Nanobody edits against a bacterial serine/threonine kinase

A phenylalanine between acidic residues on a strand marked the binding site, which also took in helix surface and a long, proline-rich loop. The target was a non-specific serine/threonine protein kinase from an Armatimonadota bacterium, possibly just one domain of it. All structures and binding changes here were computed, and none was checked by measurement.

Target: MDYQDDVVELRIPRKPEYVSVARLAVSGIAGRMDFSYDEVEDIKLAMGEACTSAMKDVAPEFAASPLTVRYEREAQRLTIEVINPGGARSTSKAPESLPPDEPISRLLMEVLMAEVDVFEDADRNLHVRMVKYASREDE

Starting nanobody: EVQLVESGGGLVQAGGSLGLSCSASGLIFSRYAVGWYRQAPGKQREFVARILASGRIDYADTVKGRFTISRDNAKNTVYLQMNSLKPEDTAVYYCSSIVGLNDQYWGQGTLVTVSS

This is the structural model for those sequences.
């Protein structure tokens, strides 16, 4: 068995109409895995929220930079990363005193997906990484 | 009220070791990816190491094999063990985490000086 994981990367413009392309791609990938219909819908919803959120409040110098949606399929595991140049917003240069209210979109992703991580990579791109584990035959 | 605080910086000779820690208040580190970054004088900040909520770890190529990131959830603390230090590792080291989908928080930084 070849142990190299399948990876698909999409580059989409920062326009909401292109989120549907990302949804179609993930439907095709997840549909070939042991996910239920509801699990596929949860994956689409979580990814759609991540993409839509990445398109808000874009700094002008990044407006022409596309989003990358990366799908990595393993035997029982789908990883989705929404990669957003210039996405992280540091409004504070010191330890922050503002209370962190988790936005509904992040909470929704955490309910729908097994893992959610948000981090900045070495090139200052913001990653929203989500993981869903496929059930075997019983789900 | 999220606060990240780095500690453990100091002066160390080349070849030596130093352990940094990042403690958080107002944030439960086990739920978040936590990263270490560094900025040398006159240079841009660069990524050093990251630990995800799942426990996945990534390192910059320049520190692989020498630095080790870890997390102690009971103490709400992330550590960076730095071994085989070189003068090129001299920098202010920052920990960082992102809350929500894009709100990045930084500690104040801790200075590491590696003398030859």
């Amino acid at each position: 068995m070849d142990y190299q994981d399948d990876v698909v990367e999409l580059r989409i413009p920062r326009k909401p109409e292109y989120v549907s392309v990302a949804r179609l791609a993930v439907s095709g990938i997840a549909g070939r895995m042991d996910f239920s219909y509801d699990e596929v819908e949860d994956i689409k919803l979580a990814m759609g929220e991540a993409c839509t959120s990445a398109m808000k409040d874009v700094a002008p110098e990044f407006a022409a930079s596309p989003l990358t949606v990366r799908y990595e399929r393993e035997a029982q595991r789908l990883t989705i990363e929404v990669i957003n140049p210039g996405g992280a917003r540091s409004t504070s240069k010191a330890p922050e005193s503002l209370p962190p209210d988790e936005p509904i979109s992040r909470l929704l992703m955490e309910v729908l997906m097994a893992e959610v991580d948000v981090f900045e990579d070495a090139d200052r791109n913001l990653h929203v990484r989500m993981v869903k584990y496929a059930s075997r035959e019983d789900e | 009220e999220v606060q990240l605080v780095e500690s453990g910086g100091g002066l160390v000779q080349a070849g030596g070791s130093l352990g940094l820690s990042c403690s958080a208040s107002g944030l439960i580190f086990s739920r978040y990816a936590v990263g270490w970054y560094r900025q040398a004088p006159g240079k841009q900040r660069e990524f050093v190491a990251r630990i995800l909520a799942s426990g996945r770890i990534d390192y910059a190529d320049t520190v692989k094999g020498r630095f080790t990131i870890s997390r102690d959830n009971a103490k709400n603390t992330v550590y960076l063990q730095m071994n085989s230090l070189k003068p090129e590792d001299t920098a202010v080291y920052y920990c960082s985490s992102i809350v929500g989908l894009n709100d990045q928080y930084w500690g104040q930084g801790t200075l590491v000086t590696v003398s030859s």

Numbering is sequential along each chain, with no antibody scheme. Residues are the nanobody's unless assigned to the target. Each mutant was compared with the baseline, the best design up to then.

From what the model said, G26D with L101H likely diminished binding greatly. G26 in CDR1 had no steady partner, while L101 in CDR3 had rested against target R106, M109 and V128. The mutant could not be placed reliably. Polar histidine may have suited that greasy patch poorly, though D26 could share the blame.

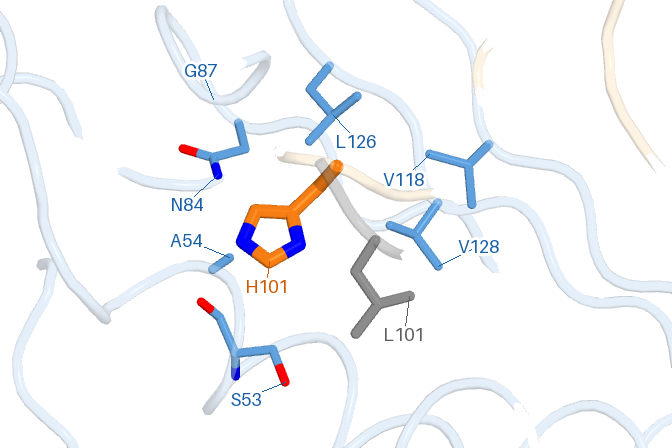
L101H overlaid on the earlier pose near target V118, L126 and V128, with the old side chain gray, the new one orange and target residues blue. Here and below, any dashes link polar atoms that lie close in one sampled model; the description keeps to bonds found in a majority of the models.

N102Y and Q104F were logged next. Predicted affinity: much worsened. Y102 kept its backbone pairing with target R89 and reached target S53, L126 and V128. F104 met target L126 but gave up glutamine's hydrogen bonds to target R89 and E120. Framework Y37 and F47 lost their contacts, suggesting that the added bulk shifted the nanobody.

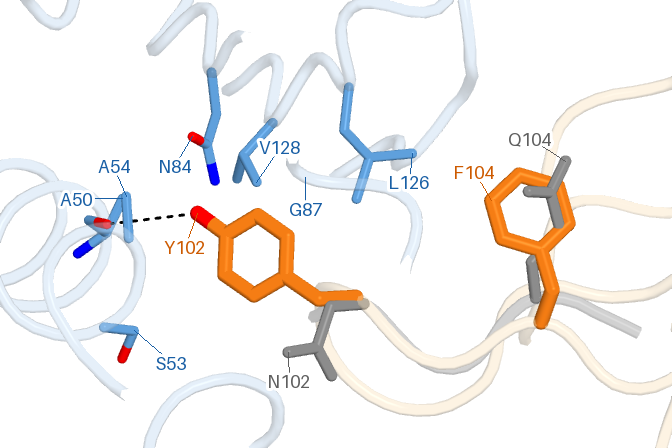
N102Y and Q104F with target A50, S53, L126 and V128.

The complex bearing L52A and G100D was likely far looser than the baseline's. In CDR2, alanine kept target D117 but fell short of target F119 and R129. D100 touched target P103 and lost glycine's backbone hydrogen bonds to target E102 and R106. Either loss could have mattered.

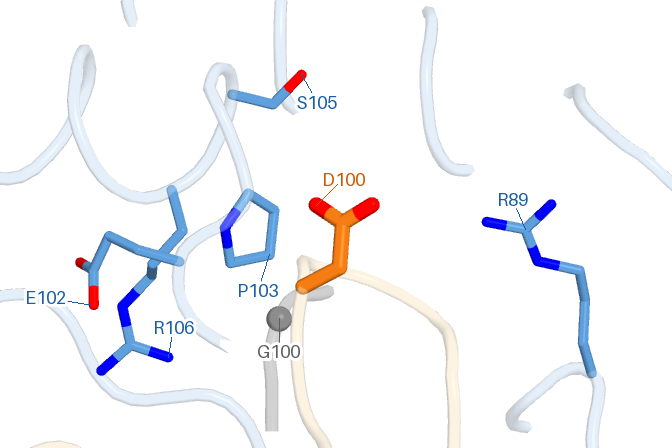
G100D with target E102, P103 and R106.

According to the prediction, L52R with I98L made the binder no better or worse at holding the target. R52 still lay against target D117 and F119, though near the like charge of target R129. L98 kept target F119 and L126 and traded target V118 for E120. Both side chains apparently remained large enough to cover the strand. The baseline stayed.

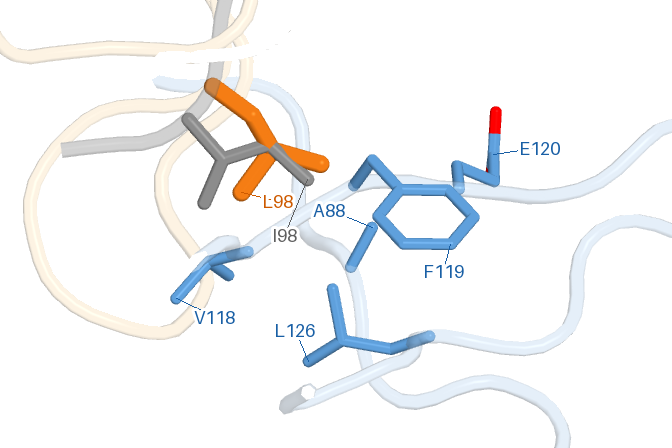
I98L with target V118, F119, E120 and L126.

The model indicated that G100P likely weakened binding sharply. No dependable pose emerged. Proline has no backbone NH and restricts the chain, so it probably could not reproduce glycine's bonding to target E102 and R106.

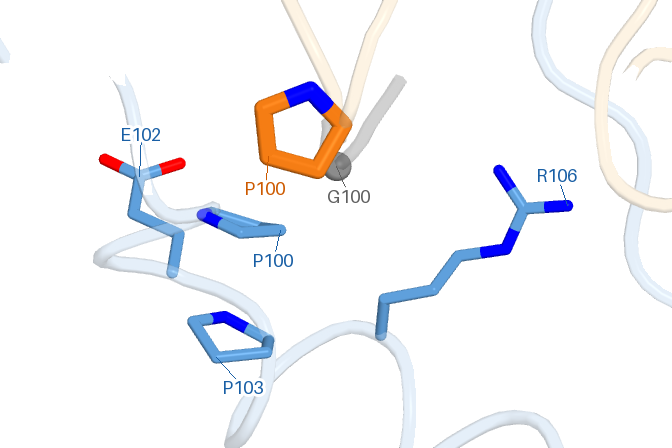
G100P with target P100, E102 and R106.

For R56Y with Y105H, predicted affinity worsened greatly. R56 had sat near the like-charged target R129, and Y105 had only grazed target P100. The mutant's placement was uncertain, and these marginal contacts did not explain the drop.

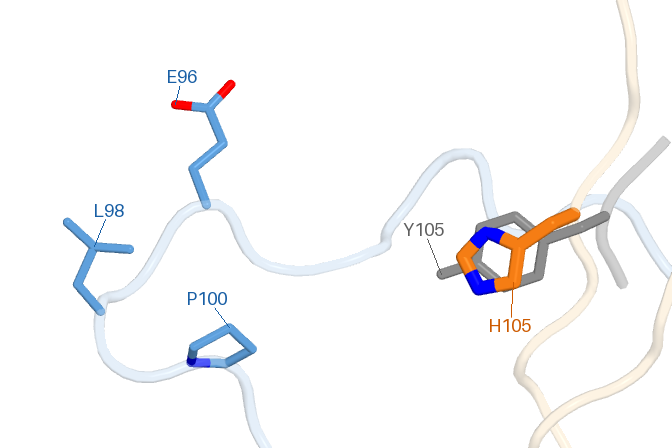
Y105H with target E96, L98 and P100.

With R50K and Y105F, the complex was likely no different from the baseline's. K50 stayed against target F119 but lost arginine's hydrogen bond to the target E120 backbone. F105 met target L98, and R31 gained a salt bridge to target E102. Gains and losses may have cancelled, and neither edit was kept.

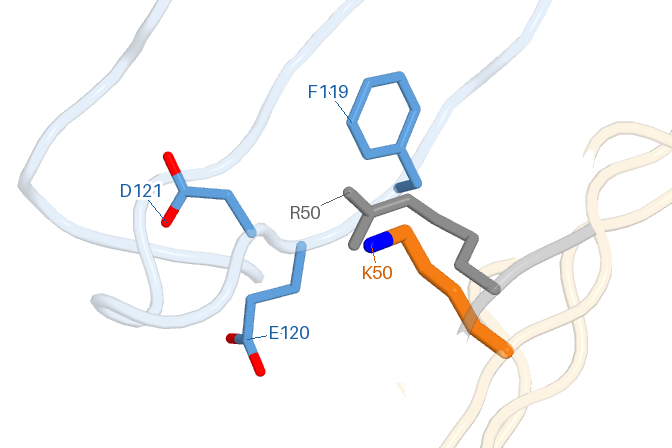
R50K with target F119, E120 and D121.

V99I with Y105G was predicted to make the binder worse at holding the target. V99 had leaned on target P100 and Y105 had brushed it, but neither replacement found a steady partner. G100 also lost its bond to target E102, so CDR3 may have sat less snugly on the target loop.

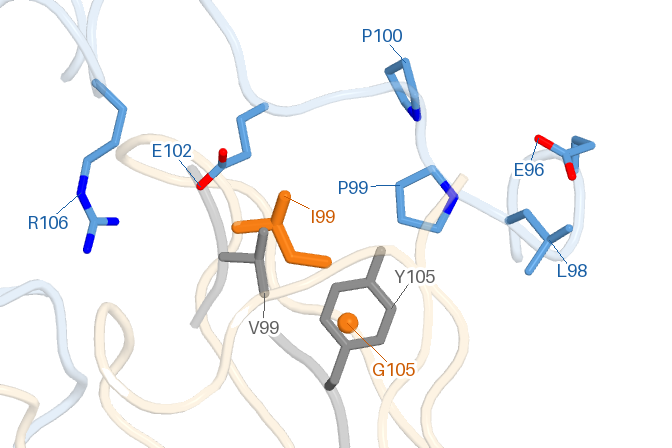
V99I and Y105G with target L98, P100 and E102.

From what the model said, G26F likely enhanced binding. Where glycine had offered nothing, the ring settled against target P100, and framework Q3 reached target A94. Aromatic rings stack well on proline, which plausibly explained the gain. This mutant became the baseline.

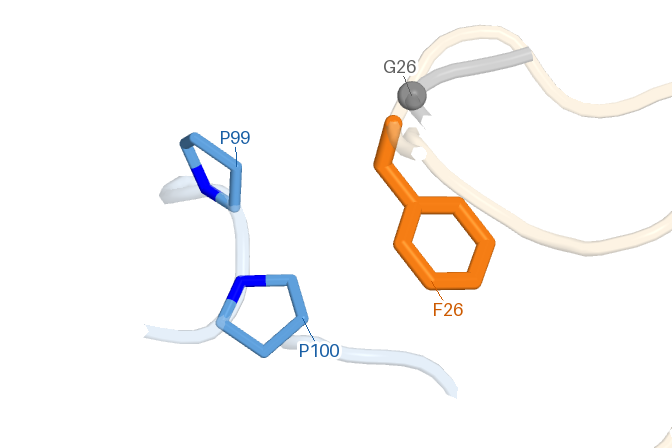
G26F with target P99 and P100.

G100L was logged next. Predicted affinity: much worsened. Leucine touched target P100 but lost the backbone bond to target R106, and F26 came off that same proline. As with aspartate and proline, the position seemed to have no room for a side chain.

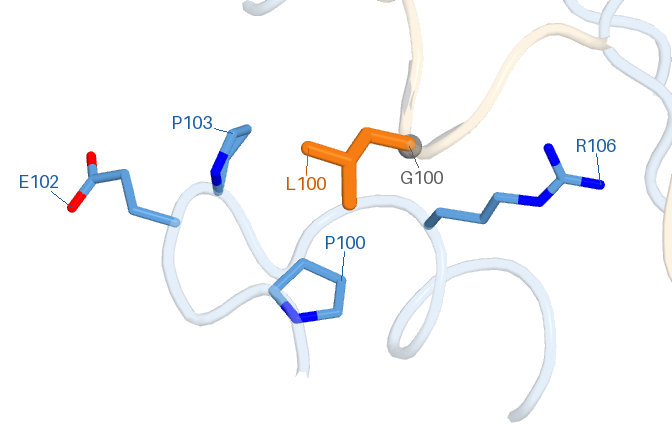
G100L with target P100, E102 and R106.

The complex bearing A33V and D103H was likely tighter than the baseline's. A33 had only skimmed target D117, V118 and F119, whereas valine sat firmly against them. H103 gave up aspartate's salt bridge to target R89 and kept only a faint contact. Better filling along the strand was a plausible cause, but neither edit was tested alone. Both were carried forward.

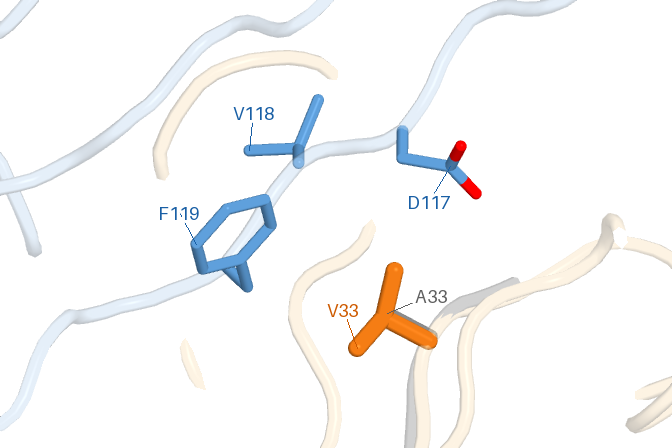
A33V with target D117, V118 and F119.

According to the prediction, Y105T made the binder much worse at holding the target. In this baseline Y105 lay against target T91 and P95, while threonine hardly reached the former. F26 and V99 lost loop contacts too. The large ring probably helped seat the target loop, consistent with phenylalanine having been tolerated.

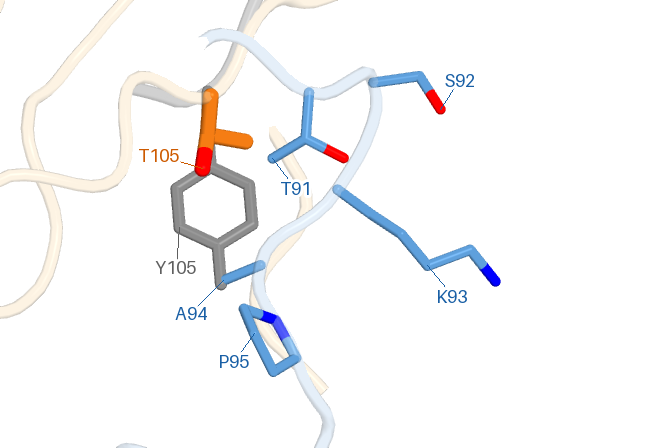
Y105T with target T91 and P95.

The model suggested that Y32P with L101S likely cut binding severely. Y32 had hydrogen-bonded to target E102 and lain along target R106, and L101 had covered target M109 and V128. Proline could not supply that hydroxyl, nor serine that nonpolar bulk. No reliable pose remained to separate their effects.

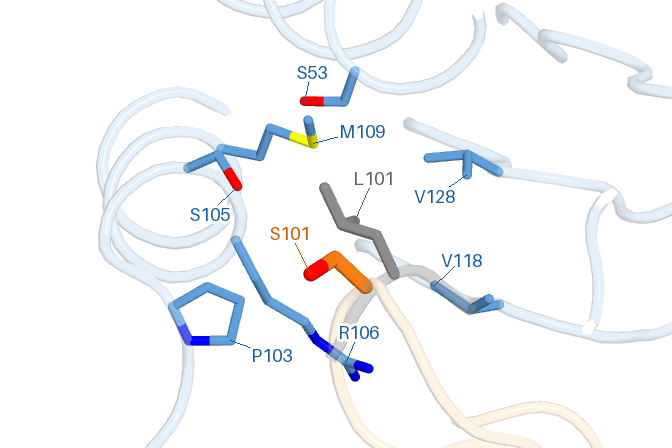
L101S overlaid on the earlier pose near target R106, M109 and V128.

For the reversion F26G, predicted affinity worsened. F26 had by then been resting on target P95 and L98. Glycine made no lasting contact, and Y105 also lost target P95, supporting the idea that the two rings held this loop together.

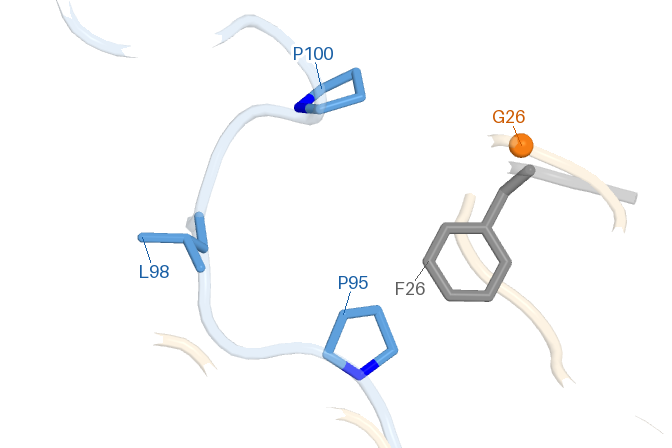
F26G with target P95, L98 and P100.

With A53T, the complex was likely far looser than the baseline's. The A53 backbone had hydrogen-bonded to target D117, and the mutant could not be positioned with confidence. A branched side chain may have crowded this close approach to the strand.

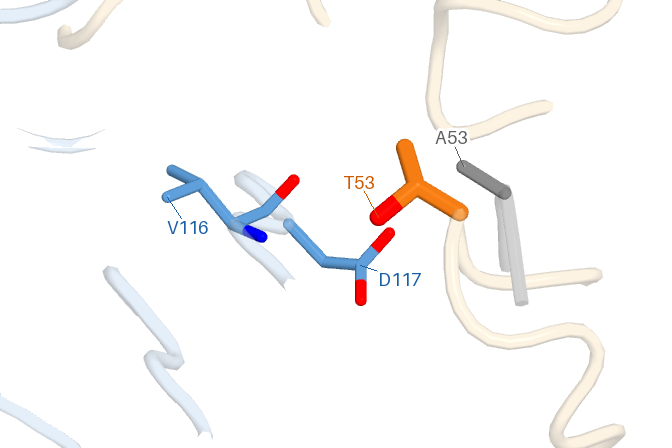
A53T overlaid on the earlier pose near target V116 and D117.

Y32N was predicted to make the binder much worse at holding the target. No trustworthy pose was found. Asparagine can hydrogen-bond, but it probably lacked the reach for target E102 and the broad face that tyrosine laid against target R106.

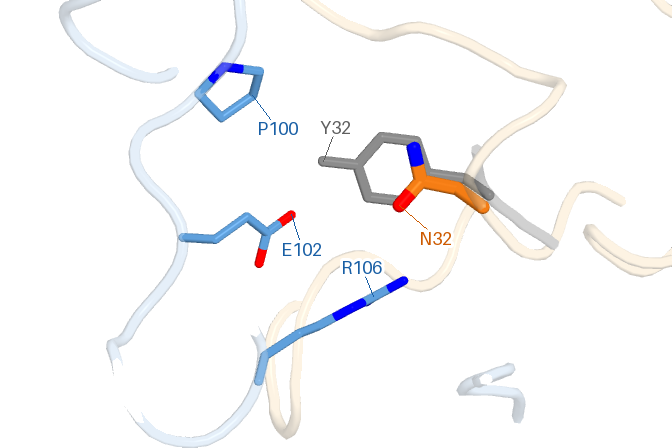
Y32N overlaid on the earlier pose near target E102 and R106.

From what the model said, R31D with G100L likely diminished binding greatly. The mutant had no convincing placement. Aspartate put a like charge where R31 had formed a salt bridge with target E110, but G100L had already been costly alone, so the cost of R31D stayed unknown.

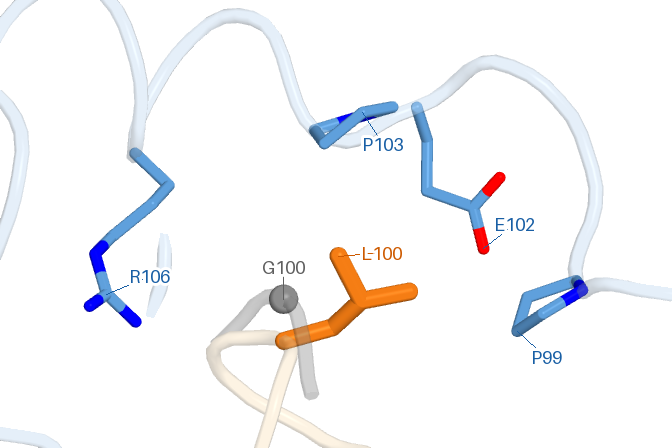
G100L with target E102, P103 and R106.

The best design overall carried G26F, A33V and D103H. It was predicted to bind better than the start, with a confidently modelled interface.

Final nanobody: EVQLVESGGGLVQAGGSLGLSCSASFLIFSRYVVGWYRQAPGKQREFVARILASGRIDYADTVKGRFTISRDNAKNTVYLQMNSLKPEDTAVYYCSSIVGLNHQYWGQGTLVTVSS

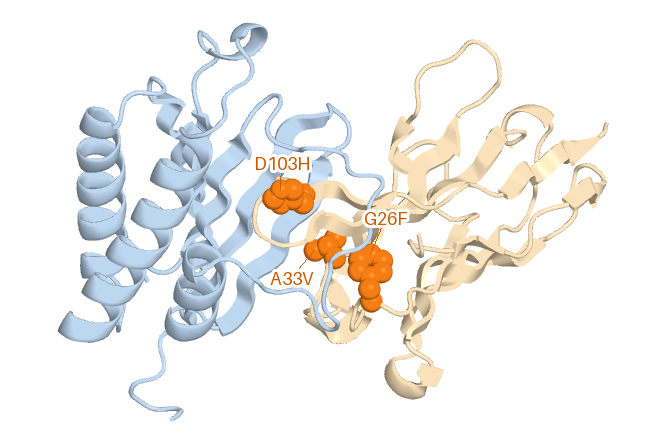
The final complex, with the target pale blue, the nanobody pale orange and side chains that differ from the start as orange spheres.

The predictions favored aromatic rings at binder positions 26 and 105 against the target's proline-rich loop, and tyrosine at 32 with glycine at 100 facing target E102 and R106. Along the target strand from D117 to E120, they favored a small residue at 53 and, less certainly, valine at 33, while 50, 52 and 98 tolerated the similarly sized replacements tried. Paired edits also argued for keeping nonpolar L101 against target M109 and V128, and the R31 salt bridge to target E110 persisted without being tested alone. The changes to avoid were any side chain at 100, branching at 53, loss of the rings at 26, 32 or 105, and aromatic bulk at 102 and 104 together.